The target is an anti-sigma factor antagonist from Streptacidiphilus.

Target sequence: MPAFLRPGDRTTGSYAPRSARPVAAPAAHVCCTHFLVRTDVLDDAVVLRLSGELDRAAVPCLLHAVERALVRGRHRLVLDMEALRFCDAGGVGGLITARRAAEAVAVRMFVARPSRLLRRLLSLCRVSACFPTLP

Starting binder sequence: GLQLFFAVAMGYLVVIQADKKTKEAVIFIYDADDNLIKKAALKNVSSVKINSSKSITVTIDGKEYTLDLAKNFKSDKKGLELTDKDGNPKYFQ

The predicted pose of the binder on its target:
Amino acid sequence: MPAFLRPGDRTTGSYAPRSARPVAAPAAHVCCTHFLVRTDVLDDAVVLRLSGELDRAAVPCLLHAVERALVRGRHRLVLDMEALRFCDAGGVGGLITARRAAEAVAVRMFVARPSRLLRRLLSLCRVSACFPTLP
Amino acid sequence: GLQLFFAVAMGYLVVIQADKKTKEAVIFIYDADDNLIKKAALKNVSSVKINSSKSITVTIDGKEYTLDLAKNFKSDKKGLELTDKDGNPKYFQ
């Protein structure tokens, strides 16, 4: 079981003194200039709202957001793709890595609101079954 | 074997199948209704690169050509117009 995917992060953010919290990072803001992830935490899921252009250069930003989502103790991870304007095979590779990370900690990953074209892209990459779409 | 490149941009799906052994490639452009609206068969292809979001670069006979992914593919022709480094168009089908 990968340590970065389990509750075992010994960082105690709630512990840090207010004047000594120099490491407080912006919660939803590890992104490149062309790709943004907004995080919405629900009772039974964490929703990552993807916007902009998901290419190879954006993958580190996506995976950082996924890692942070997976430690929140929810059973589901939802990638909302309504605001994606571009996705290529490099970006799909990032989605596959995200799915594998969620699987490793028994979190079910879903996609929401993929465009018709994006759904076809995922099918061409033979990965559509790995990303069930929410109704 | 074949290398596959895919991108969704500007309401189109771009699929590129490239074979390094034969140096042949085919570019397909589909619209949102899954219609094949453009197709180009290319020979003597030494590289294909999807740039970050705006274009694909293809090297044909040692010369670089660019496919603009922000382009509206409204042409009546089924083939594709690529642009060389000097801005000159070249048509492939």

All the structures and binding outcomes that follow are a model's predictions, and none has been measured.

## Glycine at position 8

What does Val8Gly do to the starting binder, our first template? The design is less likely to bind, by the model. In the binder's first strand, Val8 makes a backbone hydrogen bond with target Cys87 and rests its side chain against the target's helical Leu117 and Leu121. With glycine, the model finds no reliable placement for the binder. Losing that hydrophobic side chain and loosening the strand could both contribute.

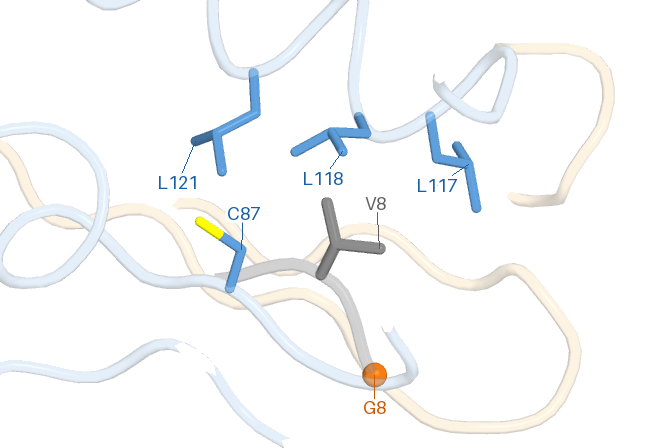
Val8Gly laid onto the template's pose near target Cys87, Leu117, Leu118 and Leu121, with the old side chain gray, the new one orange and target residues blue. Here and below, any dashes link polar atoms that lie close in one sampled model; only those that persist from model to model count as bonds in the text.

## Isoleucine at position 13

How does Leu13Ile fare, in the binder's second strand? It ranks lower. Leu13 lies against target Arg120 and Leu121, while the variant's docking is uncertain. Isoleucine has the same atoms but branches closer to the backbone, so shape probably matters here as well as hydrophobicity.

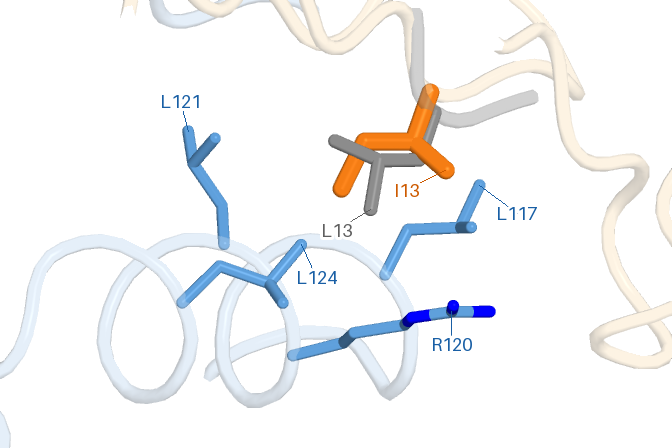
Leu13Ile beside target Leu117, Arg120, Leu121 and Leu124.

## Loop positions 32 and 33

What comes of Ala32Asp + Asp33Tyr? The design ranks about level with the template, which stays. Asp32 keeps the alanine's backbone hydrogen bond to target Arg116 and its contact with Leu117. Tyr33 only grazes Arg116, where Asp33 formed a salt bridge. Either that bridge is dispensable or the new negative charge next door compensates.

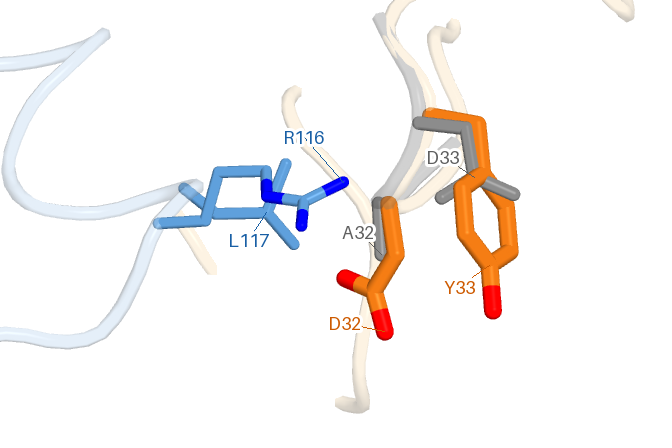
Ala32Asp + Asp33Tyr with target Arg116 and Leu117.

## Glutamine at position 7

How does the first strand respond to Ala7Gln? The result is a poorer predicted binder. Ala7 sets its methyl group against Phe86 and Asp88 of the target's strand. With glutamine no dependable complex emerges, perhaps because a longer, polar side chain is hard to fit where the strands meet.

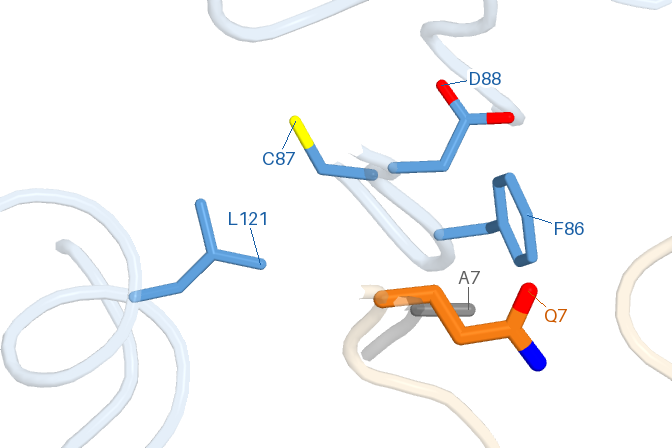
Ala7Gln near target Phe86, Cys87, Asp88 and Leu121.

## Leucine at position 12

What about Tyr12Leu, in the second strand? The ranking is essentially unchanged, and the template keeps tyrosine. Both side chains merely brush target Leu117, so the aromatic ring seems unnecessary. Elsewhere, binder Ile50 reaches target Phe86 and binder Ser52 hydrogen-bonds to target Asp55, with no net benefit.

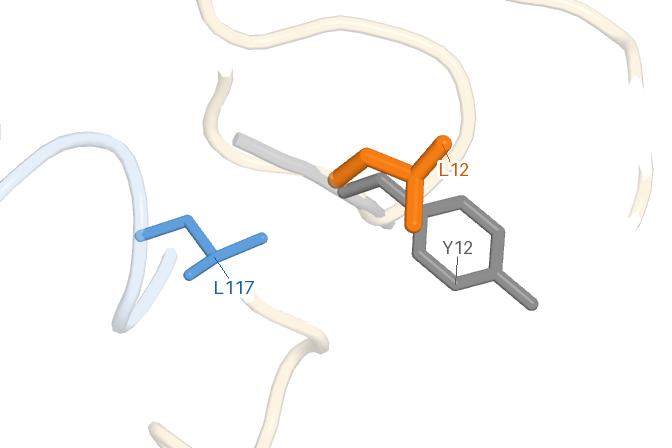
Tyr12Leu next to target Leu117.

## Arginine at position 32

Where does Ala32Arg leave the design? By the model, it is less likely to bind. Ala32 touches target Leu117 and hydrogen-bonds through its backbone to Arg116, whereas the variant cannot be placed with any certainty. Since aspartate was tolerated here in a double mutation, a plausible difficulty is a bulky positive side chain so near the target's arginine.

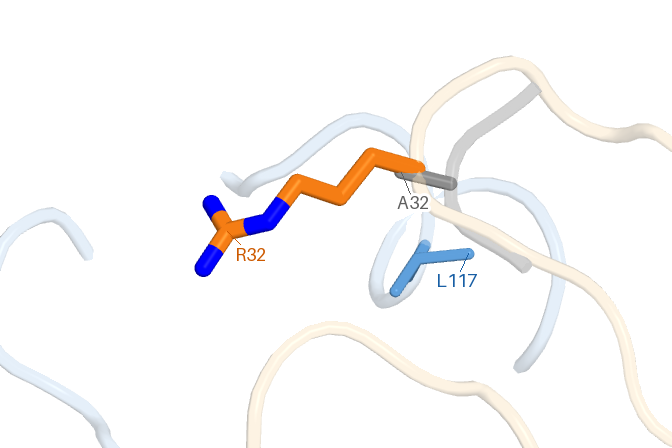
Ala32Arg near target Leu117.

## Lysine at position 6

What happens with Phe6Lys, in the first strand? The design is about as good a predicted binder as the template, and is not kept. Phe6 covers target Leu121, Leu124 and Cys125 and makes a backbone hydrogen bond with Ala89. Lys6 retains only Leu124, leaning on it and hydrogen-bonding to its backbone. Binder Leu13 also loses target Leu121, but binder Met10 gains a backbone hydrogen bond with target Arg85. The new bonds may offset the lost hydrophobic contact.

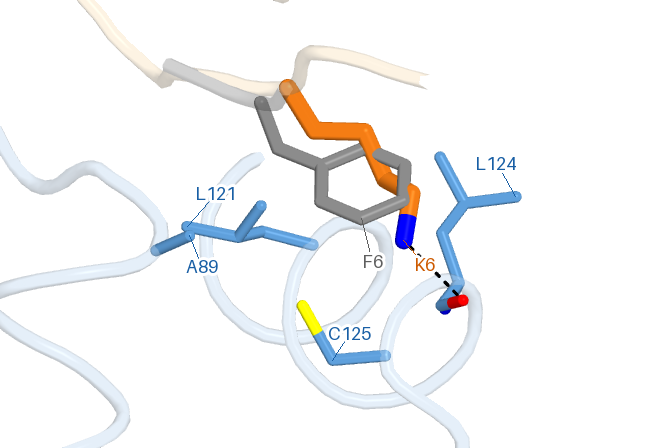
Phe6Lys with target Ala89, Leu121, Leu124 and Cys125.

## Positions 32 and 50

How does the pair Ala32His + Ile50Val do? It ranks lower. In the template, Ala32 meets target Arg116 and Leu117, and Ile50, in the fifth strand, touches target Asp88. The variant has no trustworthy docking to compare. Histidine may crowd the loop or the shorter valine may leave a gap, and this design cannot separate the two.

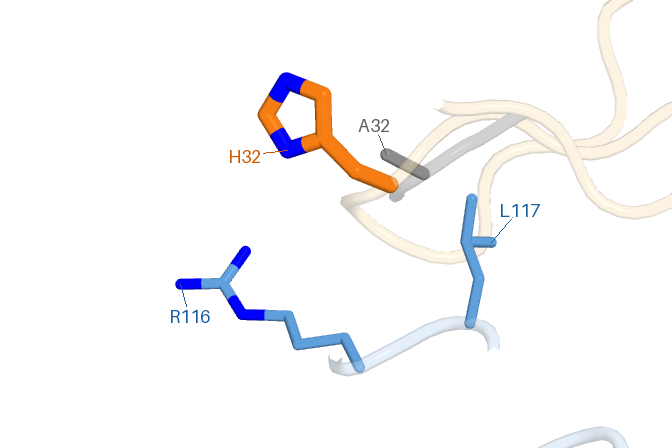
Ala32His, one mutation of the pair, near target Arg116 and Leu117.

## Methionine at position 8

What does Val8Met bring? The design is more likely to bind, by the model, and becomes the template. Met8 preserves the backbone hydrogen bond with target Cys87 and the contact with Leu117, and trades Leu121 for Phe86 and Leu118. Binder Phe6 loses its backbone bond with target Ala89. Taken with the glycine result, this suggests a hydrophobic space between the target's strand and helix that a long, flexible side chain fills better.

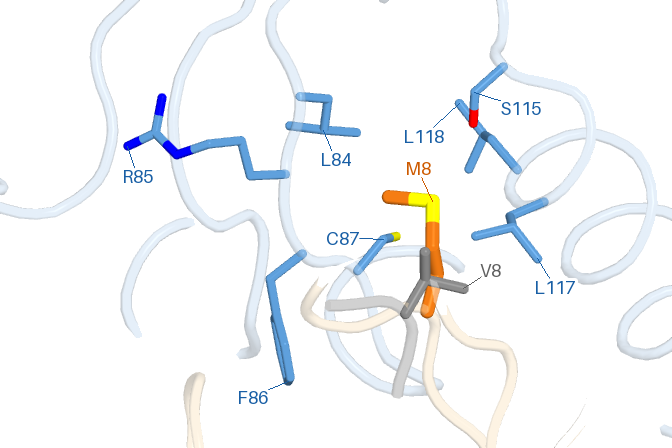
Val8Met among target Leu84, Arg85, Phe86, Cys87, Ser115, Leu117 and Leu118.

## Alanine at position 53

What follows from Ser53Ala, in a binder loop? The ranking holds roughly steady, and serine stays. Ser53 hydrogen-bonds to the target's Glu53. Alanine has no hydroxyl for that, but nestles against Glu53 and Phe86, while binder Leu13 picks up target Leu124. The hydrogen bond appears replaceable, as those exposed to water often are.

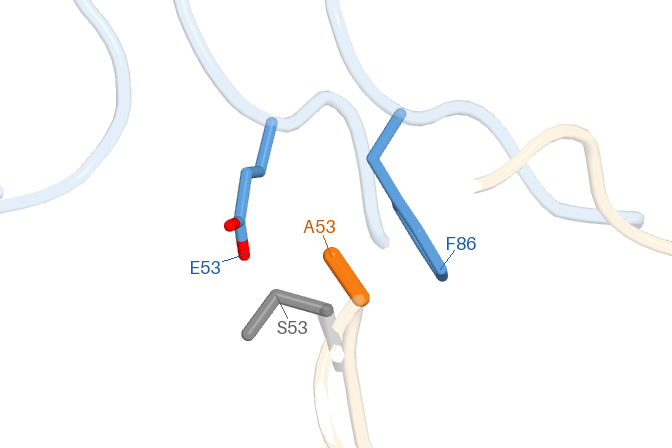
Ser53Ala with target Glu53 and Phe86.

## Positions 5 and 10

What is the effect of Phe5Tyr + Met10Asp? The design ranks far higher and takes over as the template. Neither residue at position 5 has a lasting target contact. In the loop after the first strand, Met10 only skims target Arg85, whereas Asp10 forms a backbone-to-backbone hydrogen bond with it. Binder Met8 also gains target Leu84, and binder Leu13 gains Leu124. Longer strand pairing, perhaps helped by aspartate's liking for turns, could explain the gain, but neither mutation is tested alone.

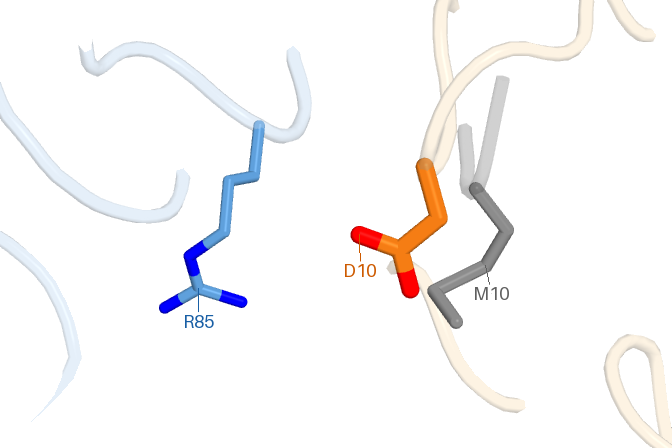
Met10Asp, one mutation of the pair, beside target Arg85.

## Proline at position 1

What does Gly1Pro do at the binder's N-terminus? It gives a better predicted binder, and proline is carried into the template. Neither glycine nor proline holds any steady contact with the target, so the interface does not explain the gain.

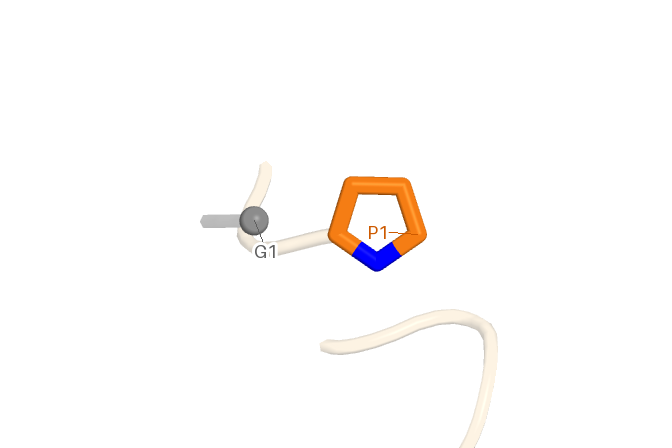
Gly1Pro, with no target residue close enough to be drawn.

## Threonine at position 12

How is Tyr12Thr received? The design is far less likely to bind, by the model. Tyr12 has only a glancing contact with target Leu117, yet with threonine the binder's position becomes uncertain. Because leucine was tolerated in an earlier template, a large, mostly hydrophobic residue may be needed here to support the binder's own structure.

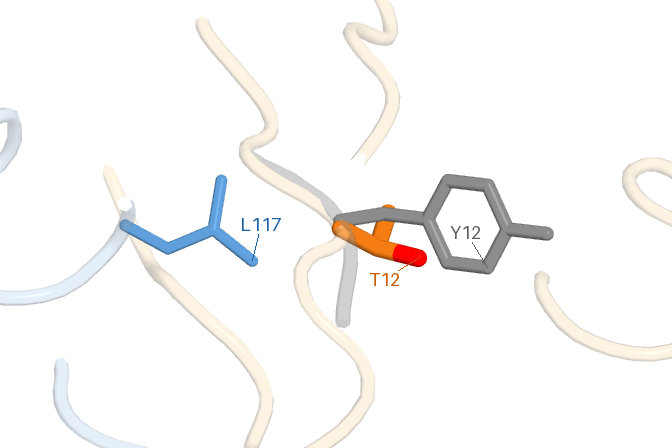
Tyr12Thr laid onto the template's pose near target Leu117.

## Glycine at position 52

And Ser52Gly, in the fifth strand? It ranks much lower. Ser52 lightly touches target Glu53 and Phe86, and glycine keeps just the faint Phe86 contact, while binder Leu13 regains target Leu121. Such small shifts hardly account for the drop. Glycine may instead make this strand too flexible.

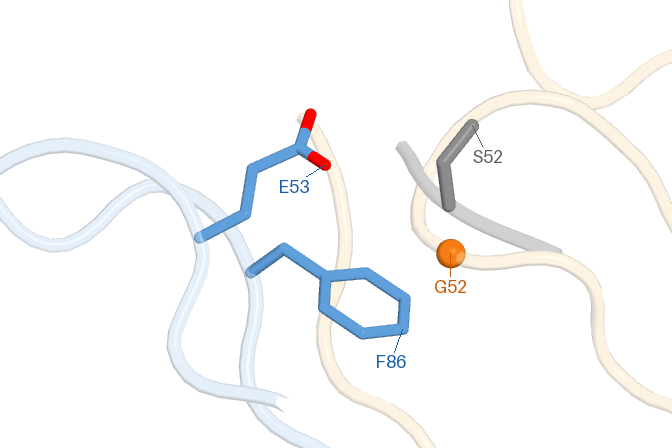
Ser52Gly near target Glu53 and Phe86.

## Leucine at position 7

What does Ala7Leu change? The design is a poorer predicted binder. Leucine meets the same target residues as alanine, Phe86 and Asp88. Binder Tyr30 gains target Arg120, but binder Ile50 loses its contact with Phe86. As both glutamine and leucine rank below alanine, size looks a likelier problem than polarity.

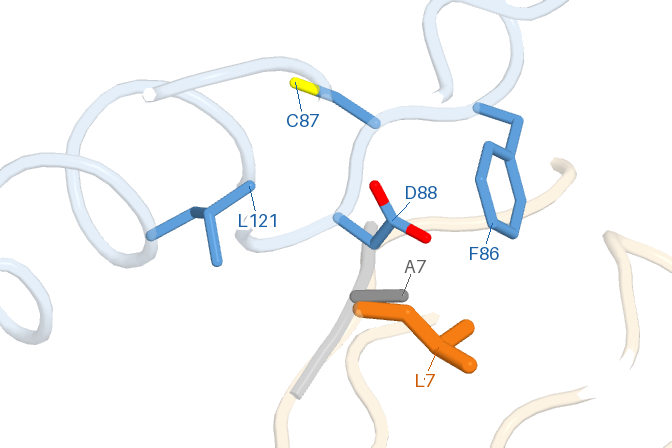
Ala7Leu with target Phe86, Cys87, Asp88 and Leu121.

## Positions 10 and 13

Where does Asp10Asn + Leu13Tyr land? It ranks far below the template. Asp10 pairs its backbone with target Arg85, and Leu13 sits against target Arg120 and Leu124. Once both change, the model settles on no clear complex. Asparagine removes a negative charge near an arginine, and tyrosine brings a large ring to the helix face. Either could be responsible.

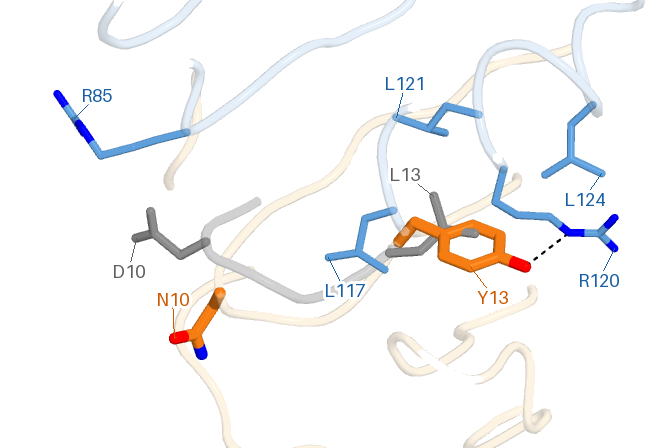
Asp10Asn + Leu13Tyr with target Arg85, Leu117, Arg120, Leu121 and Leu124.

## Valine at position 11

What happens with Gly11Val, in the loop between the first two strands? By the model, the design is more likely to bind, and it becomes the template. Valine, like glycine, only brushes target Leu117, though binder Asp34 now rests against target Arg120. The contacts explain little, and a stiffer loop is one possible reason.

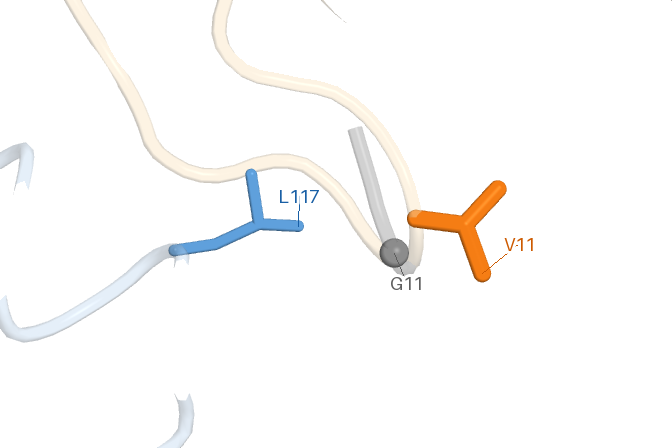
Gly11Val next to target Leu117.

## Methionine at position 7

How does Ala7Met compare? It is a much poorer predicted binder. Met7 still touches target Phe86 and Asp88, but binder Ile50 loses Phe86 and binder Ser53 loses its backbone hydrogen bond to target Glu53. As with leucine, extra bulk seems to push the region around Ile50 away from the target.

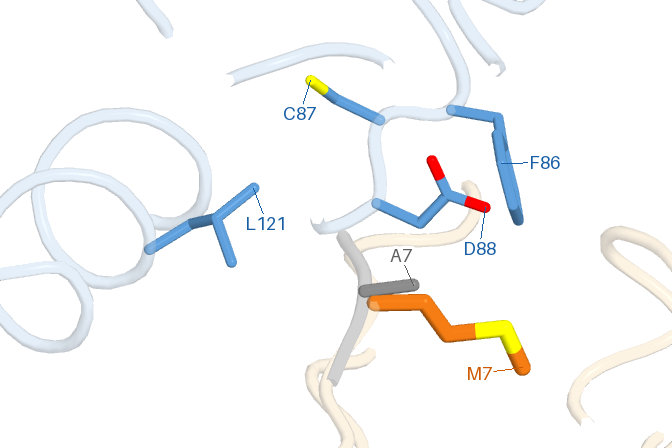
Ala7Met with target Phe86, Cys87, Asp88 and Leu121.

## Positions 7 and 12

What results from Ala7Gly + Tyr12Val? The design ranks far lower. Gly7 gives up alanine's snug fit against target Phe86 and Asp88 and only grazes Cys87, Asp88 and Leu121. Val12, like tyrosine, skims target Leu117. Binder Phe6 recovers its backbone bond with target Ala89, and binder Met8 and Ser52 gain contacts with target Cys87 and Glu53, respectively. Binder Ser53, however, loses its hydrogen bonds to Glu53 and its contact with Phe86. The missing methyl may be the cause, but so may valine, which resembles threonine in shape.

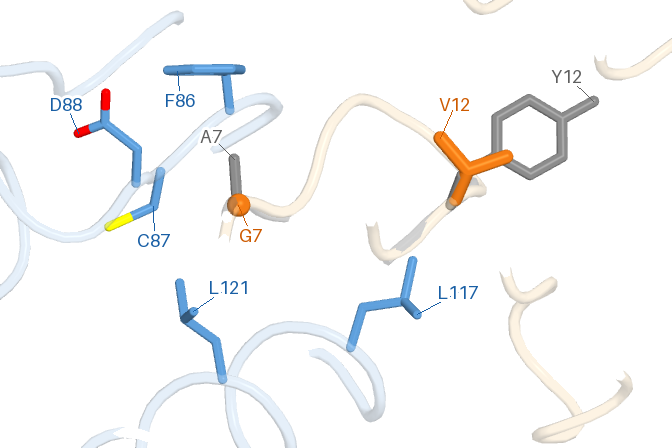
Ala7Gly + Tyr12Val with target Phe86, Cys87, Asp88, Leu117 and Leu121.

## What the predictions favor

The best design overall carries Gly1Pro + Phe5Tyr + Val8Met + Met10Asp + Gly11Val. It ranks far above the start, and the model is confident of its interface.

Final binder sequence: PLQLYFAMADVYLVVIQADKKTKEAVIFIYDADDNLIKKAALKNVSSVKINSSKSITVTIDGKEYTLDLAKNFKSDKKGLELTDKDGNPKYFQ

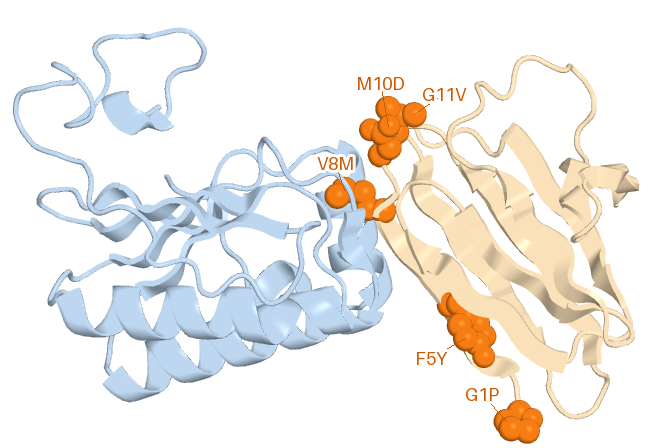
The final complex, with the target pale blue, the binder pale orange and the side chains that differ from the start as orange spheres.

The predictions favor a binder strand paired along the target's own, with backbone hydrogen bonds from binder Met8 to target Cys87 and from binder Asp10 to target Arg85. Position 8 suits a long hydrophobic side chain that reaches target Leu84, Phe86, Leu117 and Leu118. Position 7, facing target Phe86 and Asp88, does best with alanine, and every larger residue tried ranks lower. Binder Ala9, Ile50 and Ser53 also gather around Phe86, with Ser53 hydrogen-bonding to target Glu53, although alanine does about as well at 53.

On the target's helix, leucine is favored at binder position 13, against Arg120 and Leu121. Binder Phe6 covers target Ala89, Leu121, Leu124 and Cys125, though lysine is tolerated there. An acidic binder loop complements the target's arginines, with Asp33 forming a salt bridge to Arg116 and Asp34 to both Arg116 and Arg120.

Away from the main contacts, the model prefers Pro1, Val11 and a large residue such as tyrosine or leucine at 12. In the binder, it disfavors glycine at 8 or 52, bulk at 7, threonine at 12, isoleucine at 13 and arginine at 32.